# An antibody Fv against the helical face of HypA

The binder covered a largely helical surface of HypA, a hydrogenase maturation nickel metallochaperone from Atribacterota. Nonpolar and aromatic side chains lay there among charged ones, bordered by loops.

Target sequence: MHELRLVREVFEDLLRRGEAEGLQRITRVYLRMGDFTEIDPEVLRYFFTEESRGTILEGAELVIEHSPLRELRLLSFEGE

Starting Fv: VH: EVQLQQSGAELVKPGASVKLSCTASGFNITNLVLHWVKQRPEQGLEWIGRIAFRNGKTKYDPKFQGKATITADTSSNTAYLQLSSLTSEDTAVYYCARLFLYNYWGQGTTLTVSS VL: DIVLTQSQKFMSTSVGDRVSVTCKASQNVKKYLAWYQQKPGQSPKALIYSPTLYESGVPDRFTGSGSGTDFTLTISNVQSEDLAEYFCQQLYSEPYTFGGGTKLEIK

The two are predicted to dock like this:
Amino acid sequence: MHELRLVREVFEDLLRRGEAEGLQRITRVYLRMGDFTEIDPEVLRYFFTEESRGTILEGAELVIEHSPLRELRLLSFEGE
Amino acid sequence: EVQLQQSGAELVKPGASVKLSCTASGFNITNLVLHWVKQRPEQGLEWIGRIAFRNGKTKYDPKFQGKATITADTSSNTAYLQLSSLTSEDTAVYYCARLFLYNYWGQGTTLTVSS
Amino acid sequence: DIVLTQSQKFMSTSVGDRVSVTCKASQNVKKYLAWYQQKPGQSPKALIYSPTLYESGVPDRFTGSGSGTDFTLTISNVQSEDLAEYFCQQLYSEPYTFGGGTKLEIK
């Protein structure tokens, strides 16, 4: 299983949607995340944060709720 | 699915400047962050710096400040690495790369500085 | 700058053997360390992020371990195509420094 692919898909979806909405920045991202065996949530937050530097996602707060399923889903996001 | 295509090999004289390019294609190029890395056989890999296409903001390893200048042209989706006052120590392969979530590298550009 | 030391500069092994490539950081980098494979004439290819997060297409015989300052890339059942140089990189703090590399030769 490639949990990294799921993270990449969420990252790309956020950028695509934020640009489509004409946002100057995304300030908060709401995610639902299950128990992963490959990726540590701490590493996910770190890699997401570092990849977002200099993008419209820079500084965005990740609000992660638990899921009983093995999933990573974008629930909603806020921006300006 | 960003693709990175780097410019061709360069042969230059000491004291000159050179500008290497890395052209990105794919989705969301305006939010791309690219890193530049220098590779020499004996000294290995060295991170030079990075640039964000969206705002042109850069960060450098202090040892490359004054040597390297990283720029981007969003109209051509191209990042540039300019190296000034070239010496034999600048002879290397230079890569552009994404790191973190999307860790992949361009094919590299060989720069040879020879008197 | 965070210095990464790969004390093994050169390793020689045989097909089917198990080898371990080590990387030691001069300070705590948590889990933020990547391993790369570079074959002659090619760009580096990322293998492993954060000891256990594997890039697509990396064979199961490659495993990573460690955190903090001591990291290991283990290759079990070494194959002839594993002939390459292996590098670590810390992704914890800029400048994102690399280890000096370990050349693996297959007899």

All structures and binding effects were computational estimates that only experiments could confirm. Binder residues are marked HC (heavy chain) or LC (light chain), and unmarked residues belong to HypA. Numbering is sequential along each chain.

## The Tyr46 helix and its neighbours

The first variant was LC Y32D. LC Tyr32 had hydrogen-bonded to Glu42 and rested against Val43 and Tyr46. Predicted binding was greatly reduced, and no reliable binding pose emerged. The swap probably cost nonpolar surface while placing a negative charge near Glu42.

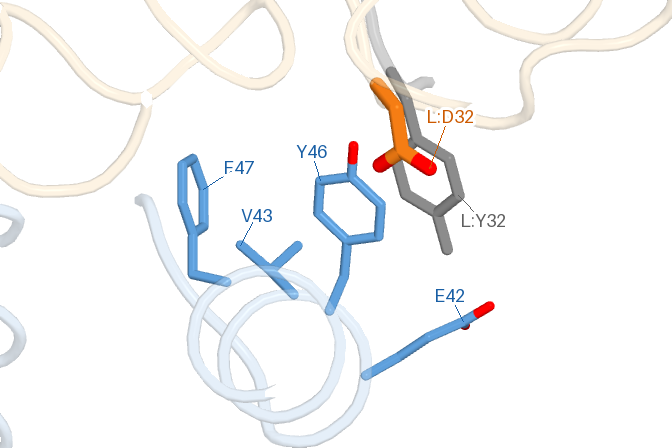
LC Y32D beside Glu42, Val43, Tyr46 and Phe47, with the old side chain gray, the new one orange and target residues blue. Here and below, any dashes link polar atoms that lie close in one sampled model; the description keeps to bonds found in a majority of the models.

Next came LC S56H, L91I and Y92F. LC Ser56 had no stable contact, while LC Leu91 and LC Tyr92 hydrogen-bonded through their backbones to Tyr46. Predicted binding was essentially unchanged, and the starting design remained the current lead. LC Ile91 kept its bond and packed against Tyr46 and Phe47, but LC Phe92 only grazed Tyr46, as LC His56 did His2. Gains and losses may have cancelled.

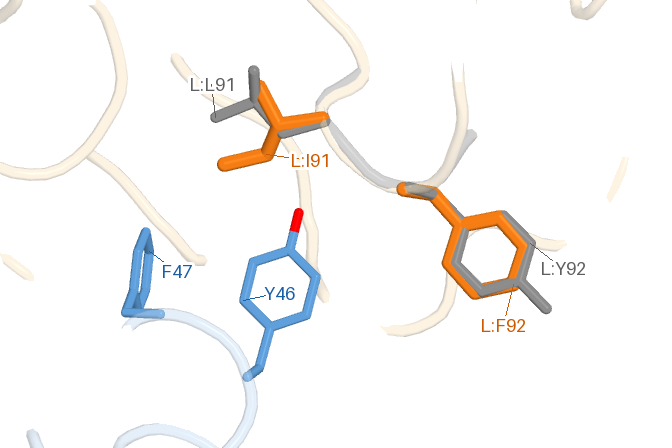
LC L91I and Y92F with Tyr46 and Phe47.

Another variant combined HC N31I with LC Y32E and Y92D. HC Asn31 had touched Leu15 and Thr55 and hydrogen-bonded to Glu19 and the Ile56 backbone; both tyrosines had contacted Tyr46. This variant came out far behind in the prediction and could not be placed with confidence. An acid at LC 32 was again a suspect, although isoleucine also could not make the asparagine's side-chain hydrogen bonds.

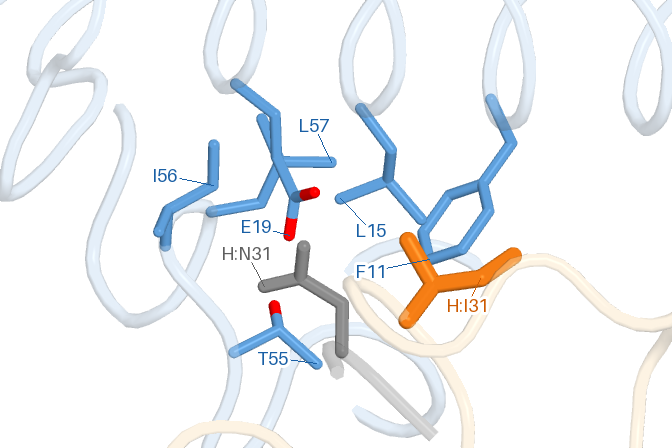
HC N31I, laid onto the earlier design's pose, near Leu15, Glu19, Thr55 and Ile56.

## Around Glu19 and Arg8

HC N31Q, HC Y102F and LC E55D were tried together. HC Asn31 had linked Glu19 and Ile56, and LC Glu55 had formed a salt bridge with Arg8. HC Tyr102 had lain against Arg8, Phe11, Glu12 and Glu51, hydrogen-bonding to Glu12 and the Arg8 backbone. The modelled interaction got stronger, making this the current lead. HC Gln31 kept both hydrogen bonds and added packing against Glu19 and Ile56. HC Phe102 kept the ring contacts without the hydroxyl's bonds, and LC Asp55 kept the bridge. The longer amide may have helped, but no swap was tested alone.

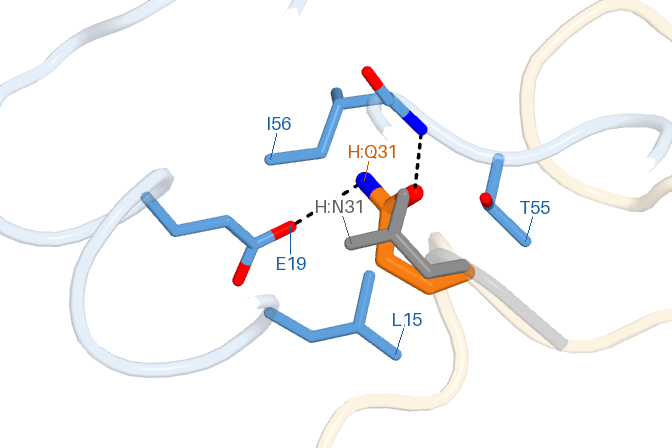
HC N31Q with Leu15, Glu19, Thr55 and Ile56.

HC T30R replaced a threonine that had hydrogen-bonded to Glu19. The variant was expected to be a stronger binder and became the current lead. HC Arg30 only brushed Glu19, so direct contacts did not explain the gain; longer-range attraction to this acidic surface was one possibility.

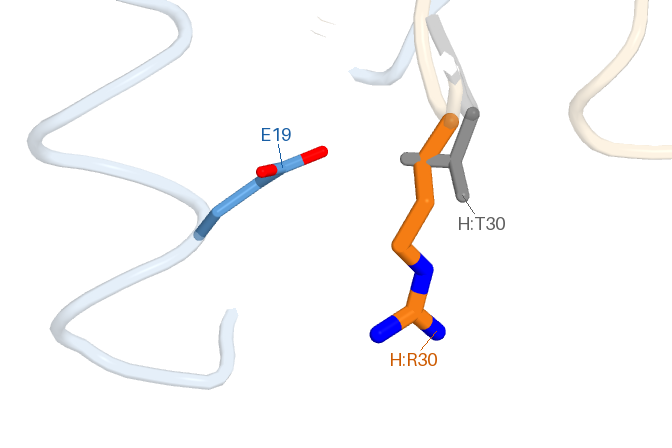
HC T30R beside Glu19.

## The rim and the central patch

LC Y32V, L53D and Y92H followed. In the current lead, LC Tyr32 packed against Tyr46 and Phe47, LC Leu53 against Leu4 and Phe47, and the LC Tyr92 backbone bonded to Tyr46. Predicted binding was reduced. LC Val32 still reached both rings, but LC Asp53 only skimmed Met1 and Glu38, and LC His92 lost the bond. Trading nonpolar packing for an acid near Glu38 plausibly contributed.

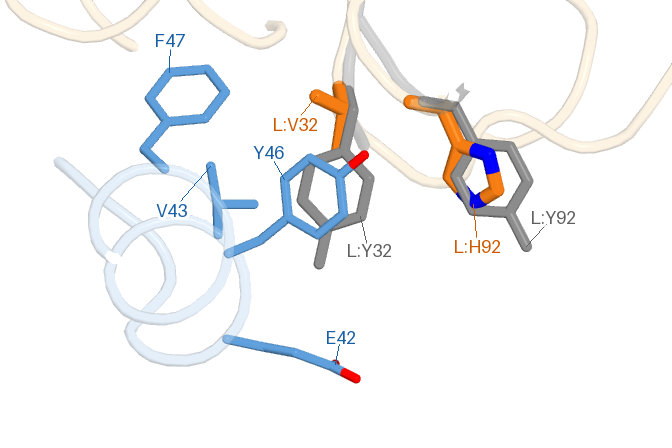
LC Y32V and Y92H with Glu42, Val43, Tyr46 and Phe47.

The next variant paired HC R54H with LC T52Q. HC Arg54 had lain along Thr55 and Ile56 and hydrogen-bonded to the Gln24 backbone, while LC Thr52 bonded to the Glu38 backbone. It came out behind in the prediction. HC His54 retained only Ile56, and LC Gln52 hardly met Glu38. Both backbone bonds probably depended on side-chain length.

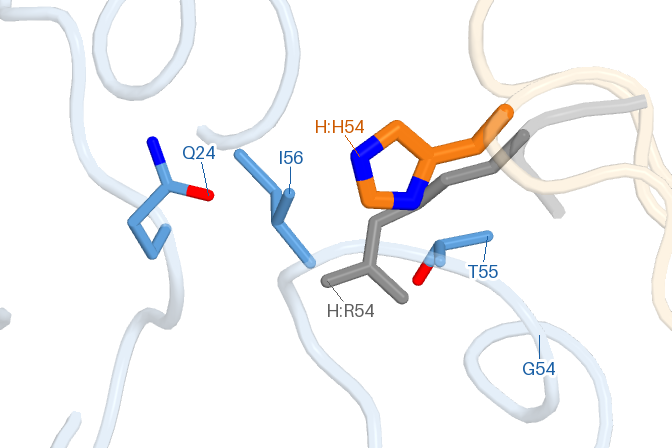
HC R54H with Gln24, Gly54, Thr55 and Ile56.

HC R98T, HC F102L and LC Y96R changed three central contacts: the HC Arg98 salt bridge to Glu51, the HC Phe102 ring against Arg8, Phe11, Glu12 and Glu51, and the LC Tyr96 hydrogen bond to Glu50. The modelled interaction got weaker. HC Thr98 made no lasting contact, and HC Leu102 no longer reached Arg8. LC Arg96 paired with Glu50 but sat near the like-charged Arg53. The new bridge apparently could not offset these costs.

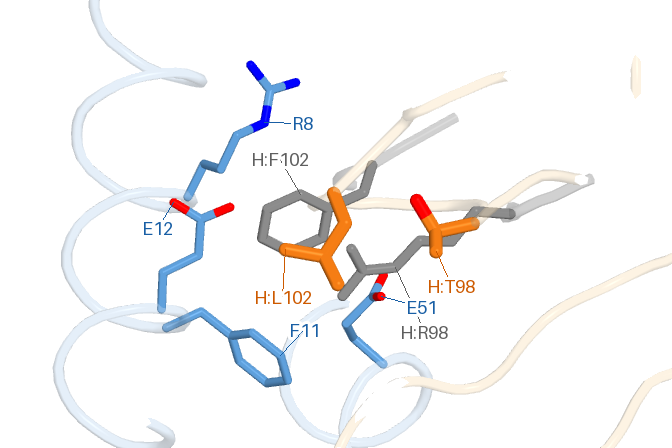
HC F102L and R98T with Arg8, Phe11, Glu12 and Glu51.

## Leu4 and Arg8

LC Y49L altered a framework tyrosine that touched Leu4 and hydrogen-bonded to Arg8. Predicted binding stayed about the same, so the swap was not kept. LC Leu49 preserved the Leu4 contact, suggesting that the hydrogen bond was dispensable.

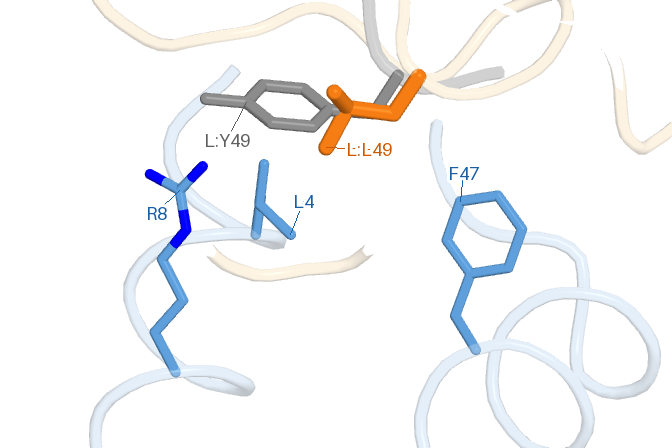
LC Y49L with Leu4, Arg8 and Phe47.

LC Y32L and Y49N removed both the tyrosine against Tyr46 and Phe47 and the one against Leu4 and Arg8. This variant was expected to be a weaker binder. LC Leu32 packed against Val43, Tyr46 and Phe47, but LC Asn49 touched only Phe47, and the bridge from LC Asp55 to Arg8 disappeared. A small polar residue may have covered Leu4 poorly, though the lost ring at LC 32 could also have mattered.

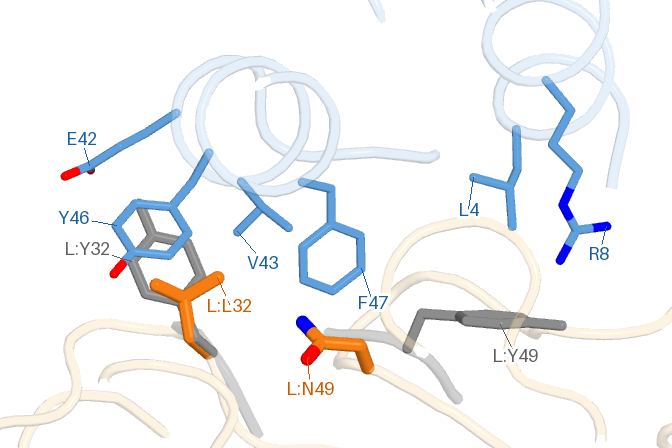
LC Y32L and Y49N with Leu4, Arg8, Val43, Tyr46 and Phe47.

## The Arg53 loop

LC E94K reversed the charge of a glutamate salt-bridged to Arg53. Predicted binding was reduced. LC Lys94 remained close to Arg53, so attraction had probably turned into repulsion.

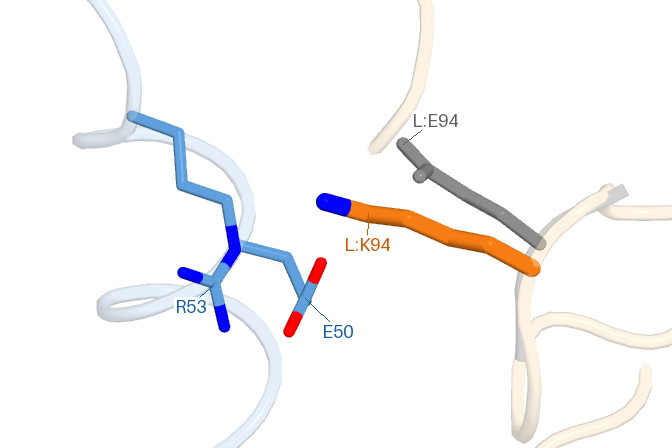
LC E94K with Glu50 and Arg53.

HC A52L, HC L101M and LC E94Q came next. HC Ala52 had rested on Gly54, and LC Glu94 had paired with Arg53. HC Leu101 had packed against Leu4, Val7 and Phe47, with backbone bonds to Arg8 and Glu51. The modelled interaction got much weaker. HC Leu52 still met Gly54, HC Met101 kept the backbone bonds while exchanging Leu4 for Phe11 and Glu51, and LC Gln94 lost the bridge. HC Val33 also left Gly54, hinting at crowding by the new leucine, but the contacts did not fully explain so large a drop.

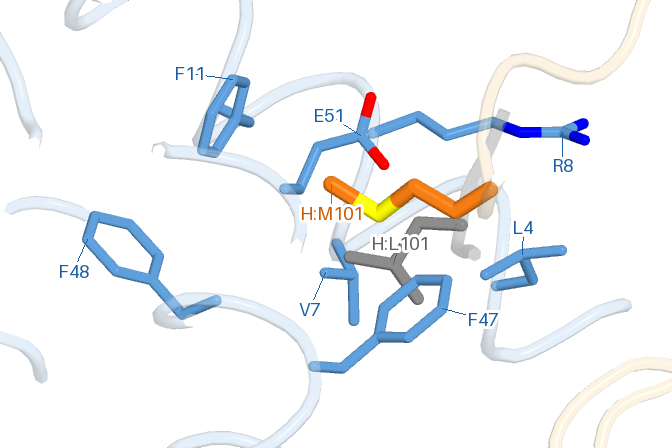
HC L101M with Leu4, Val7, Arg8, Phe11, Phe47 and Glu51.

## The N-terminal helix and Glu51

LC Y49L returned alongside LC S56I. LC Tyr49 had contacted Leu4 and Arg8, while LC Ser56 just grazed His2. Predicted binding was improved, and this became the current lead. LC Leu49 held on to Leu4, and LC Ile56 packed against His2 and Arg5. Since LC Y49L alone had been neutral, the isoleucine's added nonpolar surface was the likely source of the gain.

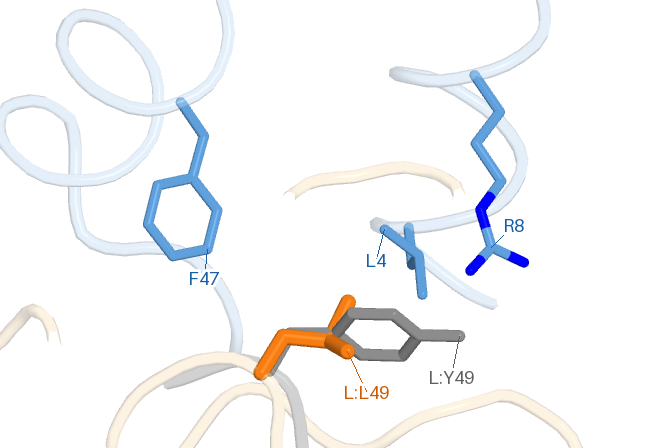
LC Y49L with Leu4, Arg8 and Phe47.

HC L99I, HC N103K and LC E94K were then combined. HC Leu99 had only brushed Glu51, and HC Asn103 Arg8, while LC Glu94 bridged to Arg53. The variant came out ahead in the prediction, and all three swaps were carried forward. HC Ile99 and LC Lys94 had no persistent contacts, and HC Lys103 remained marginal to Arg8. Nearby, HC Phe100 gained packing on Glu51, HC Leu101 on Arg8 and LC Leu49 on Phe47. Subtle repositioning may have helped and spared LC Lys94 its earlier repulsion, but no single swap could be credited.

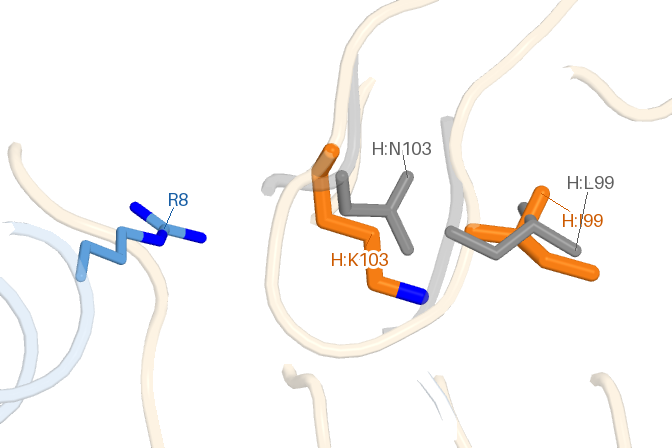
HC N103K and L99I near Arg8.

HC L101I and F102T targeted the central pair. HC Leu101 had packed against Val7, Arg8, Phe11, Phe47 and Glu51, and HC Phe102 against Arg8, Phe11, Glu12 and Glu51. The variant was expected to be a weaker binder. Although HC Ile101 reached Leu4 and HC Thr102 hydrogen-bonded to Glu51, neither touched Phe11. The backbone bond to Arg8 and the bridge from HC Arg98 to Glu51 were also lost. These beta-branched side chains probably filled the patch less well.

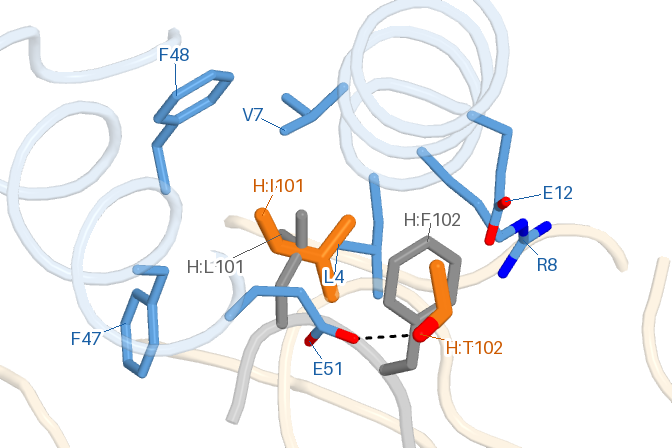
HC L101I and F102T with Leu4, Val7, Arg8, Glu12, Phe47 and Glu51.

## What the HypA surface favored

The best design carried HC T30R, N31Q, L99I, Y102F and N103K with LC Y49L, E55D, S56I and E94K. It was expected to be a much stronger binder than the starting Fv, and its interface was modelled with confidence.

Final sequence: VH: EVQLQQSGAELVKPGASVKLSCTASGFNIRQLVLHWVKQRPEQGLEWIGRIAFRNGKTKYDPKFQGKATITADTSSNTAYLQLSSLTSEDTAVYYCARIFLFKYWGQGTTLTVSS VL: DIVLTQSQKFMSTSVGDRVSVTCKASQNVKKYLAWYQQKPGQSPKALILSPTLYDIGVPDRFTGSGSGTDFTLTISNVQSEDLAEYFCQQLYSKPYTFGGGTKLEIK

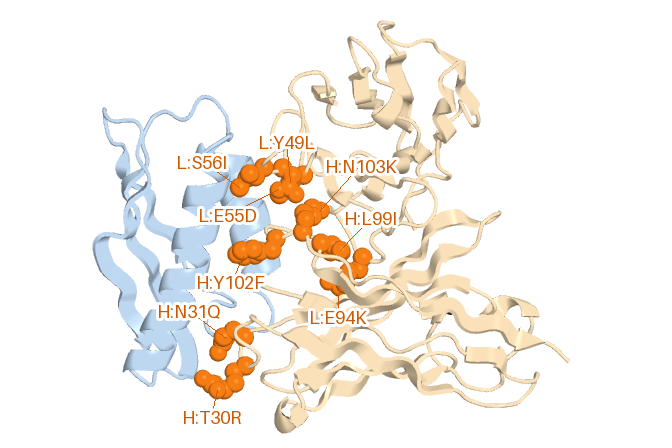
The final complex, with HypA pale blue, the binder pale orange and side chains that differ from the start as orange spheres.

The predictions favored a nonpolar core: leucine at HC 101 and an aromatic ring at HC 102 over Val7, Arg8, Phe11 and Phe47, with LC Tyr32 against Val43, Tyr46 and Phe47. Leu4 and Arg5 suited hydrophobic side chains at LC 49, 53 and 56. Around this core, the favored design placed HC Arg98 by Glu51, an acid at LC 55 by Arg8, and LC Lys31 by Asp40. It also had an amide at HC 31 between Glu19 and Ile56, and arginines at HC 30 and 54.

The predictions argued against an acid at LC 32 and against positive charge held close to Arg53. On the weaker evidence of combined swaps, they also disfavored small polar residues over Leu4, extra bulk at HC 52, and shorter side chains at HC 54, 98 or 102.